The surface the binder covered was one face of a response regulator transcription factor from Pseudomonadota, where two helices and the neighbouring loops offered a mix of hydrophobic and charged side chains. The design was an 86-residue minibinder that lay against this face mainly through its third helix. Every effect described here rests on computed structures and a computed assessment of their interfaces, and nothing was measured.

Target sequence: MTCLICVVDDDASFRSAITSLLHSIGYTVAAFGSAEEFLDSGRVADTACLISDVQMSGMNGFELQTRLRENGQQLPIIFVAASPGEKAREQAVRSGALAFLGKPFSEDKLMSLLDQVDRDLRSG

Starting binder sequence: SDAEDLAAVEEVEAEIERGEDYTKVLKAAYKLLDKLRRKAKAGSPVADRLYIRLNAEVATLKSAVRAKLANGEVEDDGDLVYLLNQ

Predicted starting complex, target first:
Amino acid sequence: MTCLICVVDDDASFRSAITSLLHSIGYTVAAFGSAEEFLDSGRVADTACLISDVQMSGMNGFELQTRLRENGQQLPIIFVAASPGEKAREQAVRSGALAFLGKPFSEDKLMSLLDQVDRDLRSG
Amino acid sequence: SDAEDLAAVEEVEAEIERGEDYTKVLKAAYKLLDKLRRKAKAGSPVADRLYIRLNAEVATLKSAVRAKLANGEVEDDGDLVYLLNQ
Repeated sequence: MTCLICVVDDDASFRSAITSLLHSIGYTVAAFGSAEEFLDSGRVADTACLISDVQMSGMNGFELQTRLRENGQQLPIIFVAASPGEKAREQAVRSGALAFLGKPFSEDKLMSLLDQVDRDLRSG
Repeated sequence: SDAEDLAAVEEVEAEIERGEDYTKVLKAAYKLLDKLRRKAKAGSPVADRLYIRLNAEVATLKSAVRAKLANGEVEDDGDLVYLLNQ
């Protein structure tokens, strides 16, 4: 089993398309419709990188990151946002997220980030 | 040819990035996705990979456009909501 990438986004078609993409290049993927589902999944400790929407009902992506930190989980997070603003981007930078991607984003940008995560795991 | 298909995908990707006319981009994207899907079913591994790539990027676009419609940043032109549901 290779790197597990977890996807948290309340858009079912986004989850399906991103899962298909990541599978096609060799990642293991688990996708969740909410932050709460991810936290309750039993997959947090196995997650090599989290791709999380920022703007979700219930627990949003930044709150999810805070909850993970409070539980001692420091995993790389790529935030995605459909209507990115300067404040959300600044918050992602301050939070230490791996990246902040505005939707729509290119496959190339996502692949570059995940390649770096994968290389870091293999070297370390 | 595979090169023509790659160039077509890159052209749609550039239109997605420009973000100027979502209805036009979605129509072009769906036409190209349909072509790529048929070639993939016929056994083209290049078309299959291009389909997966473009489909993922279109899903990110549709998510963004849905958010913009909900926020009032974009208005339905009579076609846009229909295209988002494809």

The first round changed the binder's Ile16 to Asn and Leu61 to Tyr. Although on different helices, the first and third, both original residues rested against Pro104 in a target loop. This variant was predicted to bind far worse than the starting design and was dropped. It had no reliable placement on the target. A proline ring suits aliphatic neighbours, so a polar amide and a bulky phenol probably made a poorer cover, though either mutation could have been responsible.

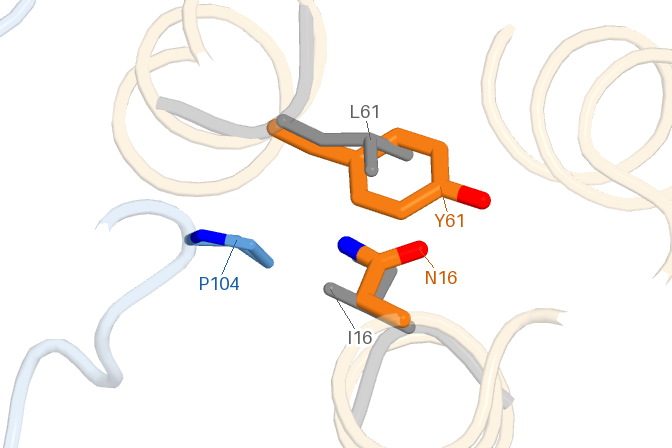
Ile16 to Asn and Leu61 to Tyr, overlaid on the earlier design's pose, with old side chains in gray, new ones in orange and the target's Pro104 in blue. These views use one predicted model apiece and draw its polar contacts as dashes; the text goes by what most predictions agree on, which may be fewer bonds.

Next came Arg53 to Val and Thr60 to Val, both on the third helix. The arginine had formed a salt bridge with the target's Glu107. The threonine had sat among the target's Phe14, Lys103, Pro104 and Phe105, hydrogen bonding to the Phe105 backbone. Predicted binding fell steeply, and the starting design remained the current lead. No convincing complex emerged. Valine could supply neither the charge nor the hydroxyl, but the two losses could not be weighed separately.

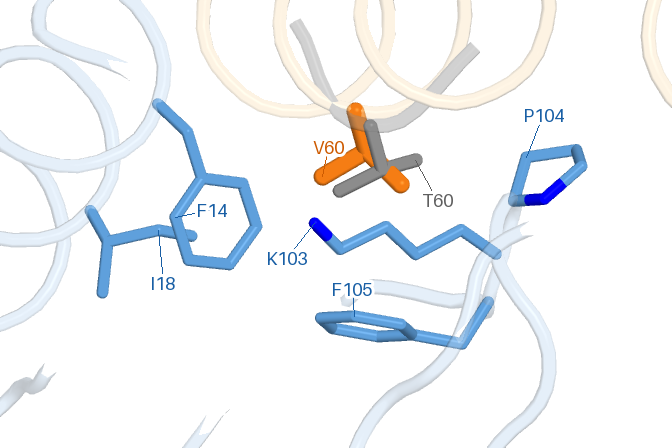
Thr60 to Val among the target's Phe14, Ile18, Lys103, Pro104 and Phe105.

The third round changed Glu57 to Gln. This third-helix glutamate had touched the target's Ser106 and hydrogen bonded to the backbone of Glu107. The computed consequence for complex formation was a large gain, and the variant became the current lead. Gln57 lay against the target's Phe105 and Ser106, while the backbone hydrogen bond and the binder's Arg53 salt bridge both disappeared. My reading is that removing a negative charge beside the acidic Glu107, while keeping the side chain's reach, outweighed those losses.

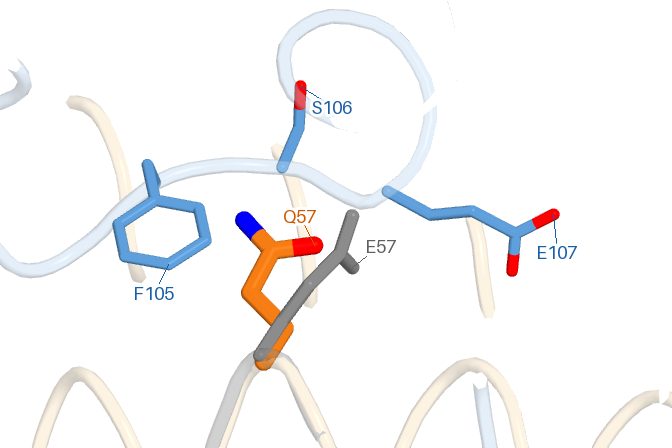
Glu57 to Gln beside the target's Phe105, Ser106 and Glu107.

Ala47 to Ser altered a third-helix position that had no stable contact with the target. The variant was expected to bind about as well as the current lead, which was kept. Serine made no lasting contact either, so its hydroxyl presumably had nothing to offer the interface.

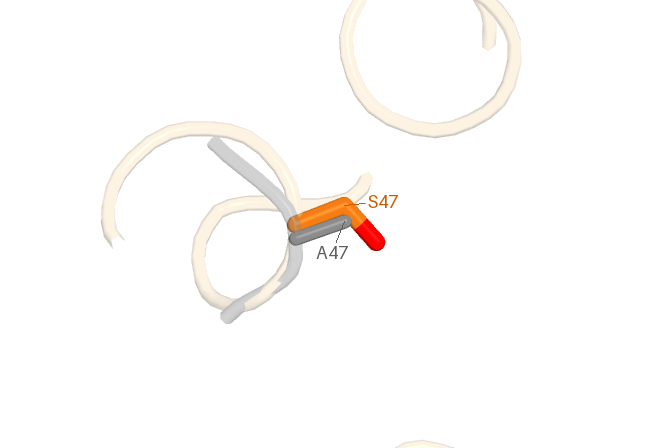
Ala47 to Ser, with no target residue near enough to draw.

The fifth round paired Ile16 to Tyr with Ile52 to Thr. Ile16 had leaned on the target's Pro104, and Ile52, on the third helix, had covered the target's helical Leu21 and Ser24. Modelled binding dropped sharply, and the pair was discarded. The binder no longer settled into a dependable position. Tyrosine may have crowded the proline, or the smaller, more polar threonine may have covered the leucine poorly.

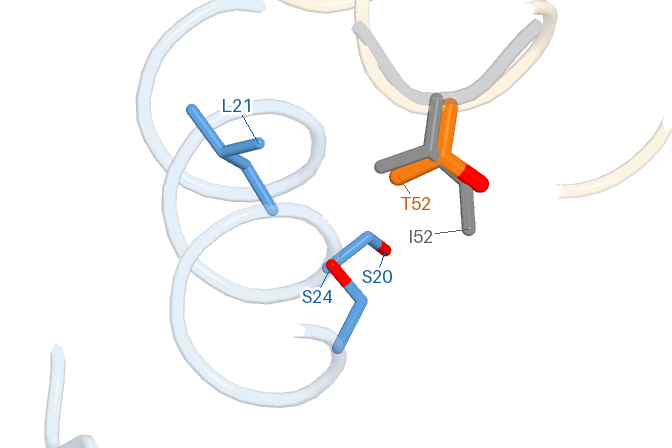
Ile52 to Thr opposite the target's Ser20, Leu21 and Ser24.

Arg37 to Lys fell on the second helix, where the arginine had not consistently touched the target. The predicted effect on the complex was negligible, and the current lead stood. Lysine also stayed clear of the target, as seemed reasonable for a swap that preserved charge away from the interface.

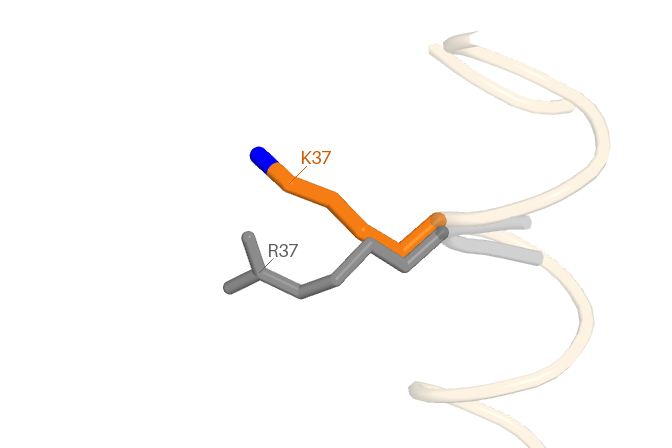
Arg37 to Lys, with no target residue close enough to show.

Asp21 to Gly changed a binder loop residue that likewise had no regular partner on the target. This variant was computed to bind much as before and was not adopted. Glycine made no steady contact, and the lost charge and added flexibility apparently mattered little there.

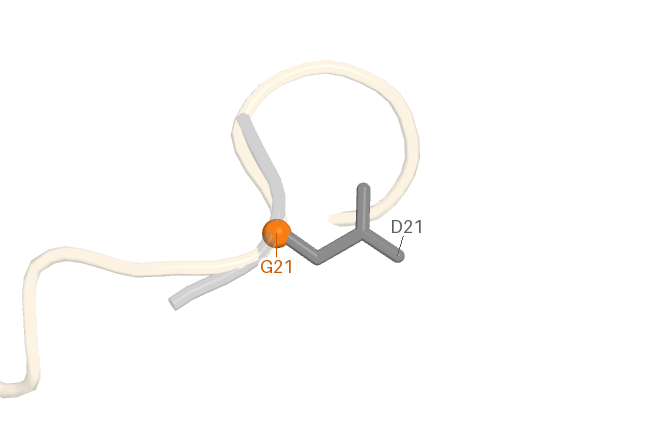
Asp21 to Gly, with no target residue within drawing range.

The eighth round tried Leu61 to Phe, replacing one of the side chains that flanked the target's Pro104. Predicted binding went down, so leucine stayed. Phe61 still touched the proline, but other contacts shifted. The binder's Ile52 gained the target's Ser20, and Ala56 gained its Ala17. The target's Ala82 passed from binder Ala64 to Ala67, and Gln57 lost the target's Ser106. The larger ring probably nudged the helix into a less favorable seat.

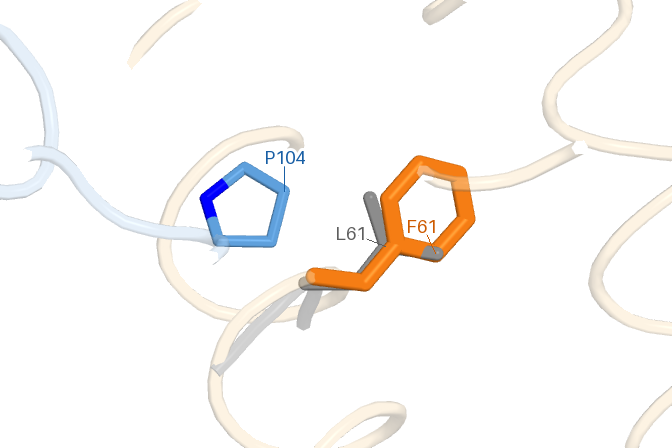
Leu61 to Phe next to the target's Pro104.

The following round combined Ala47 to Ser with Ala56 to Leu. Ala47 lay outside the interface, while Ala56, on the third helix, touched only the target's Leu21 in the current lead. The modelled result was a large gain in binding, and both mutations were carried forward. Ser47 again made no stable contact, but Leu56 reached the target's Phe14, Ala17, Ile18 and Glu107 in place of Leu21. Nearby, the binder's Ile52 left the target's Ser24, and Ala67 replaced Ala64 against the target's Ala82. Since Ser47 alone had made little difference, the leucine very likely deserved the credit, filling a mostly hydrophobic hollow that alanine was too short to reach.

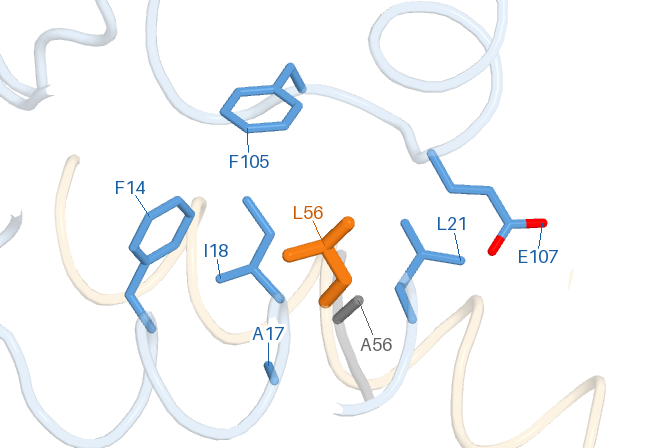
Ala56 to Leu among the target's Phe14, Ala17, Ile18, Leu21, Phe105 and Glu107.

The tenth round made Gln57 to Asn and Thr60 to Met. The glutamine had rested on the target's Phe105 and Ser106, and the threonine had held its place between Phe14 and the Lys103 to Phe105 loop, with its backbone hydrogen bond. The variant was predicted to bind about the same, leaving the current lead in place. Asn57 only grazed the target's Pro104, while Met60 kept threonine's neighbours without the hydrogen bond. The binder's Leu56 and Ala59 picked up the target's Leu21 and Ser13, respectively, but Arg53 and Leu56 left Glu107, and Leu61 left Pro104. Gains and losses may have cancelled, and the hydrogen bond was evidently dispensable in this combination.

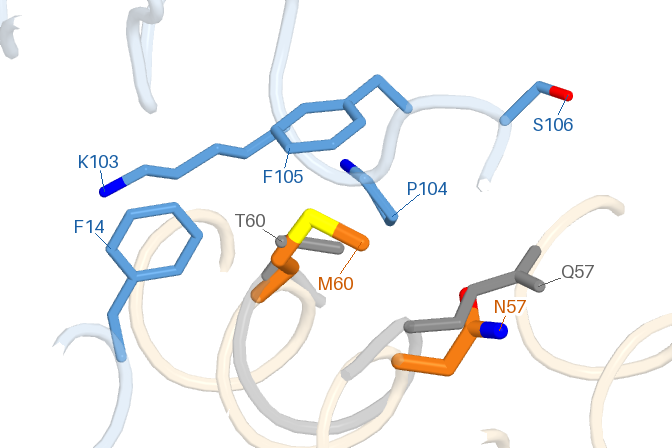
Thr60 to Met and Gln57 to Asn near the target's Phe14, Lys103, Pro104, Phe105 and Ser106.

Thr60 to Lys then changed that same central residue alone, at its seat against the target's Phe14 and the adjoining loop. Expected binding fell a long way, and threonine was retained. No trustworthy arrangement of the complex was found. Because the long but neutral methionine had been accommodated, at least alongside Asn57, charge was the likelier problem. Lysine would have brought it between aromatic rings and close to the target's own Lys103.

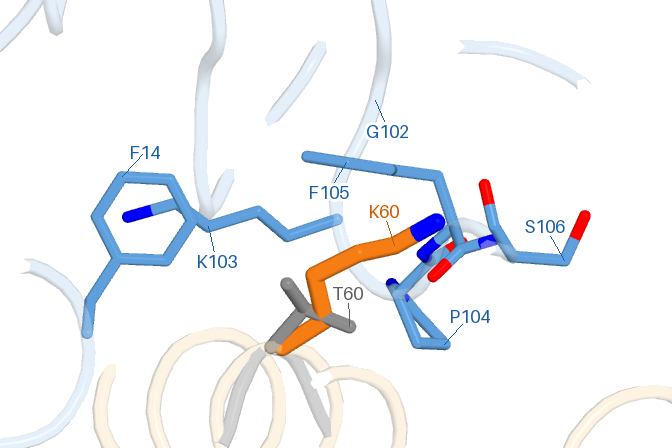
Thr60 to Lys, overlaid on the earlier design's pose, near the target's Phe14, Lys103, Pro104 and Phe105.

The twelfth round changed Ala64 to Gly, further along the third helix, where the methyl group had touched the target's Lys103. The computed consequence was a loss of binding, and the mutation was set aside. Glycine merely brushed the target's Ala82, Ser83 and Lys103. Removing the methyl probably gave up a snug contact and may also have loosened the helix.

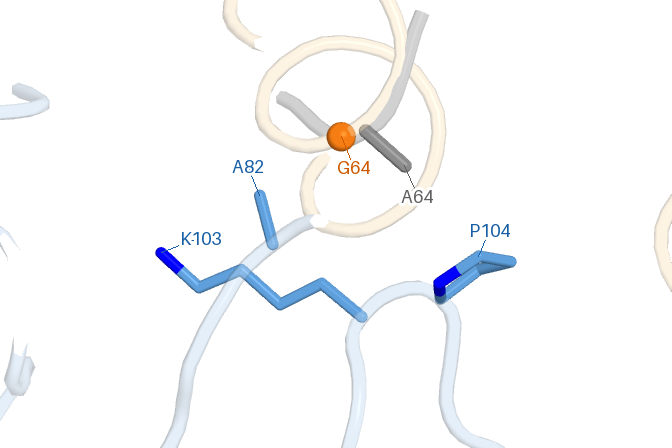
Ala64 to Gly facing the target's Ala82, Lys103 and Pro104.

Ala64 to Ile put a larger side chain at that same contact with the target's Lys103. This variant was predicted to bind far worse, so alanine stayed. Ile64 reached the target's Ala82, Lys103 and Pro104, and the binder's Ala59 gained Ser13. However, Leu56 lost the target's Glu107, Gln57 lost Ser106, and Thr60 lost its hydrogen bond to Phe105. The branched side chain seemed to act as a wedge, making local contacts at the expense of the central ones.

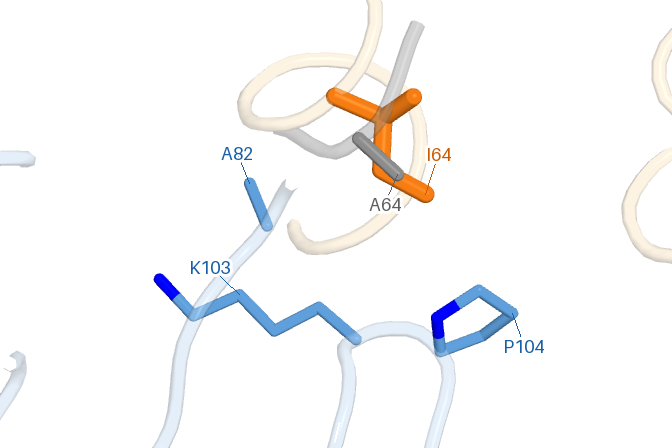
Ala64 to Ile facing the target's Ala82, Lys103 and Pro104.

The fourteenth round combined Leu56 to Phe with Ala64 to Pro. Leucine had occupied the hollow by the target's Phe14, Ala17, Ile18 and Glu107, and alanine had met Lys103. Modelled binding stayed roughly level, and the current lead was kept. Phe56 held leucine's partners and added the target's Leu21, Phe105 and Ser106. Pro64 touched its Ala82 and Lys103, while the binder's Thr60 and Ser63 stopped packing against Lys103 and Ala67 left Ala82. The hollow apparently had room for a ring. Proline, though compact, tends to distort helices and might have offset a benefit, but neither mutation was tried alone.

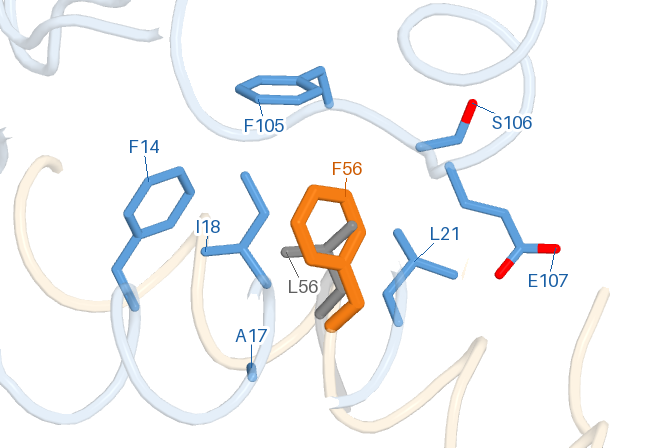
Leu56 to Phe among the target's Phe14, Ala17, Ile18, Leu21, Phe105, Ser106 and Glu107.

Arg53 to Lys kept the charge of a residue that now lay against the target's Glu107 without a salt bridge. The predicted effect was a loss of binding, and arginine was retained. Lysine touched the same glutamate, so the contacts did not explain the difference.

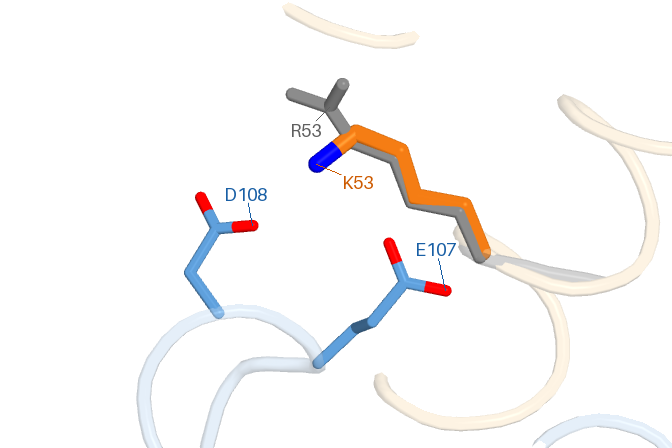
Arg53 to Lys near the target's Glu107 and Asp108.

The sixteenth round paired Arg49 to Tyr with Leu61 to Phe. Arg49, on the third helix, had formed a salt bridge with the target's Glu107, and Leu61 had rested on Pro104. The variant was expected to bind far worse and was not kept. Tyr49 lay against Glu107 and hydrogen bonded to it, and Phe61 still touched the proline. Trading an ion pair for a neutral hydrogen bond plausibly cost something, but Phe61 had already been unfavorable in an earlier lead, so the blame could not rest on tyrosine alone.

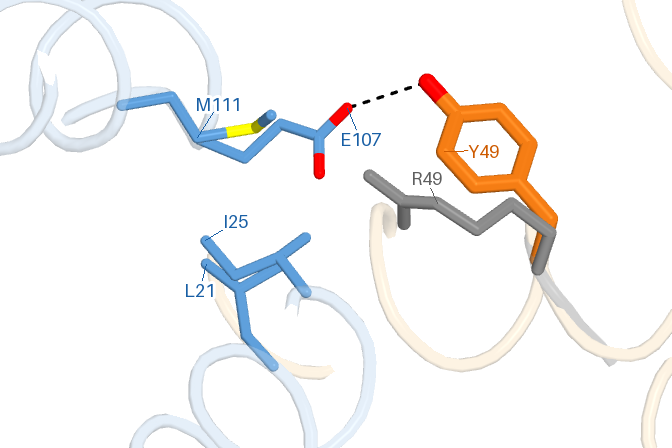
Arg49 to Tyr near the target's Leu21, Ile25, Glu107 and Met111.

The best design overall was the ninth-round variant, carrying Ala47 to Ser, Ala56 to Leu and Glu57 to Gln. It was predicted to bind far better than the starting design, through a confidently modelled interface.

Final binder sequence: SDAEDLAAVEEVEAEIERGEDYTKVLKAAYKLLDKLRRKAKAGSPVSDRLYIRLNLQVATLKSAVRAKLANGEVEDDGDLVYLLNQ

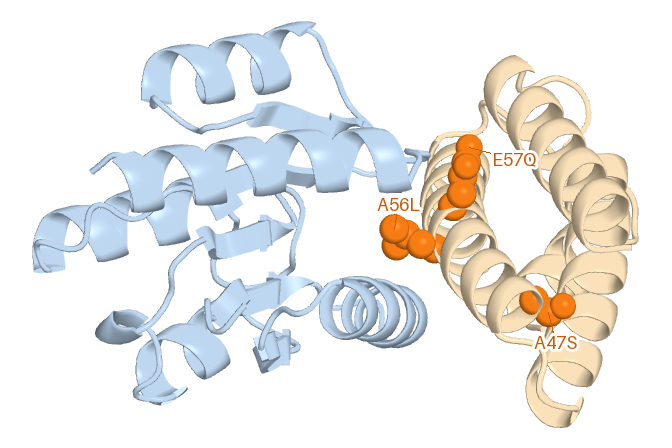
The whole final complex, with the target in pale blue, the binder in pale orange and the side chains that differ from the start as orange spheres.

Taken together, the predictions favored a binder helix with a substantial hydrophobic side chain at 56, best supported for leucine, filling the hollow by the target's Phe14, Ala17 and Ile18. They favored neutral glutamine over glutamate at 57, an uncharged residue such as threonine at 60 against the target's Lys103 to Phe105 loop, and alanine at 64. Arginines at 49 and 53 suited the target's Glu107, while Leu61 and Ile16 covered its Pro104 and Ile52 its Leu21, although positions 16, 49 and 52 were only changed in pairs. The binder's Ser63 hydrogen bond to the target's Lys103 and its Arg66 salt bridge to Asp11 completed the interface but went untested. The predictions argued against lysine at 53 or 60, an aromatic ring at 61, and glycine or branched bulk at 64, and they offered little reward for changes away from the contact face.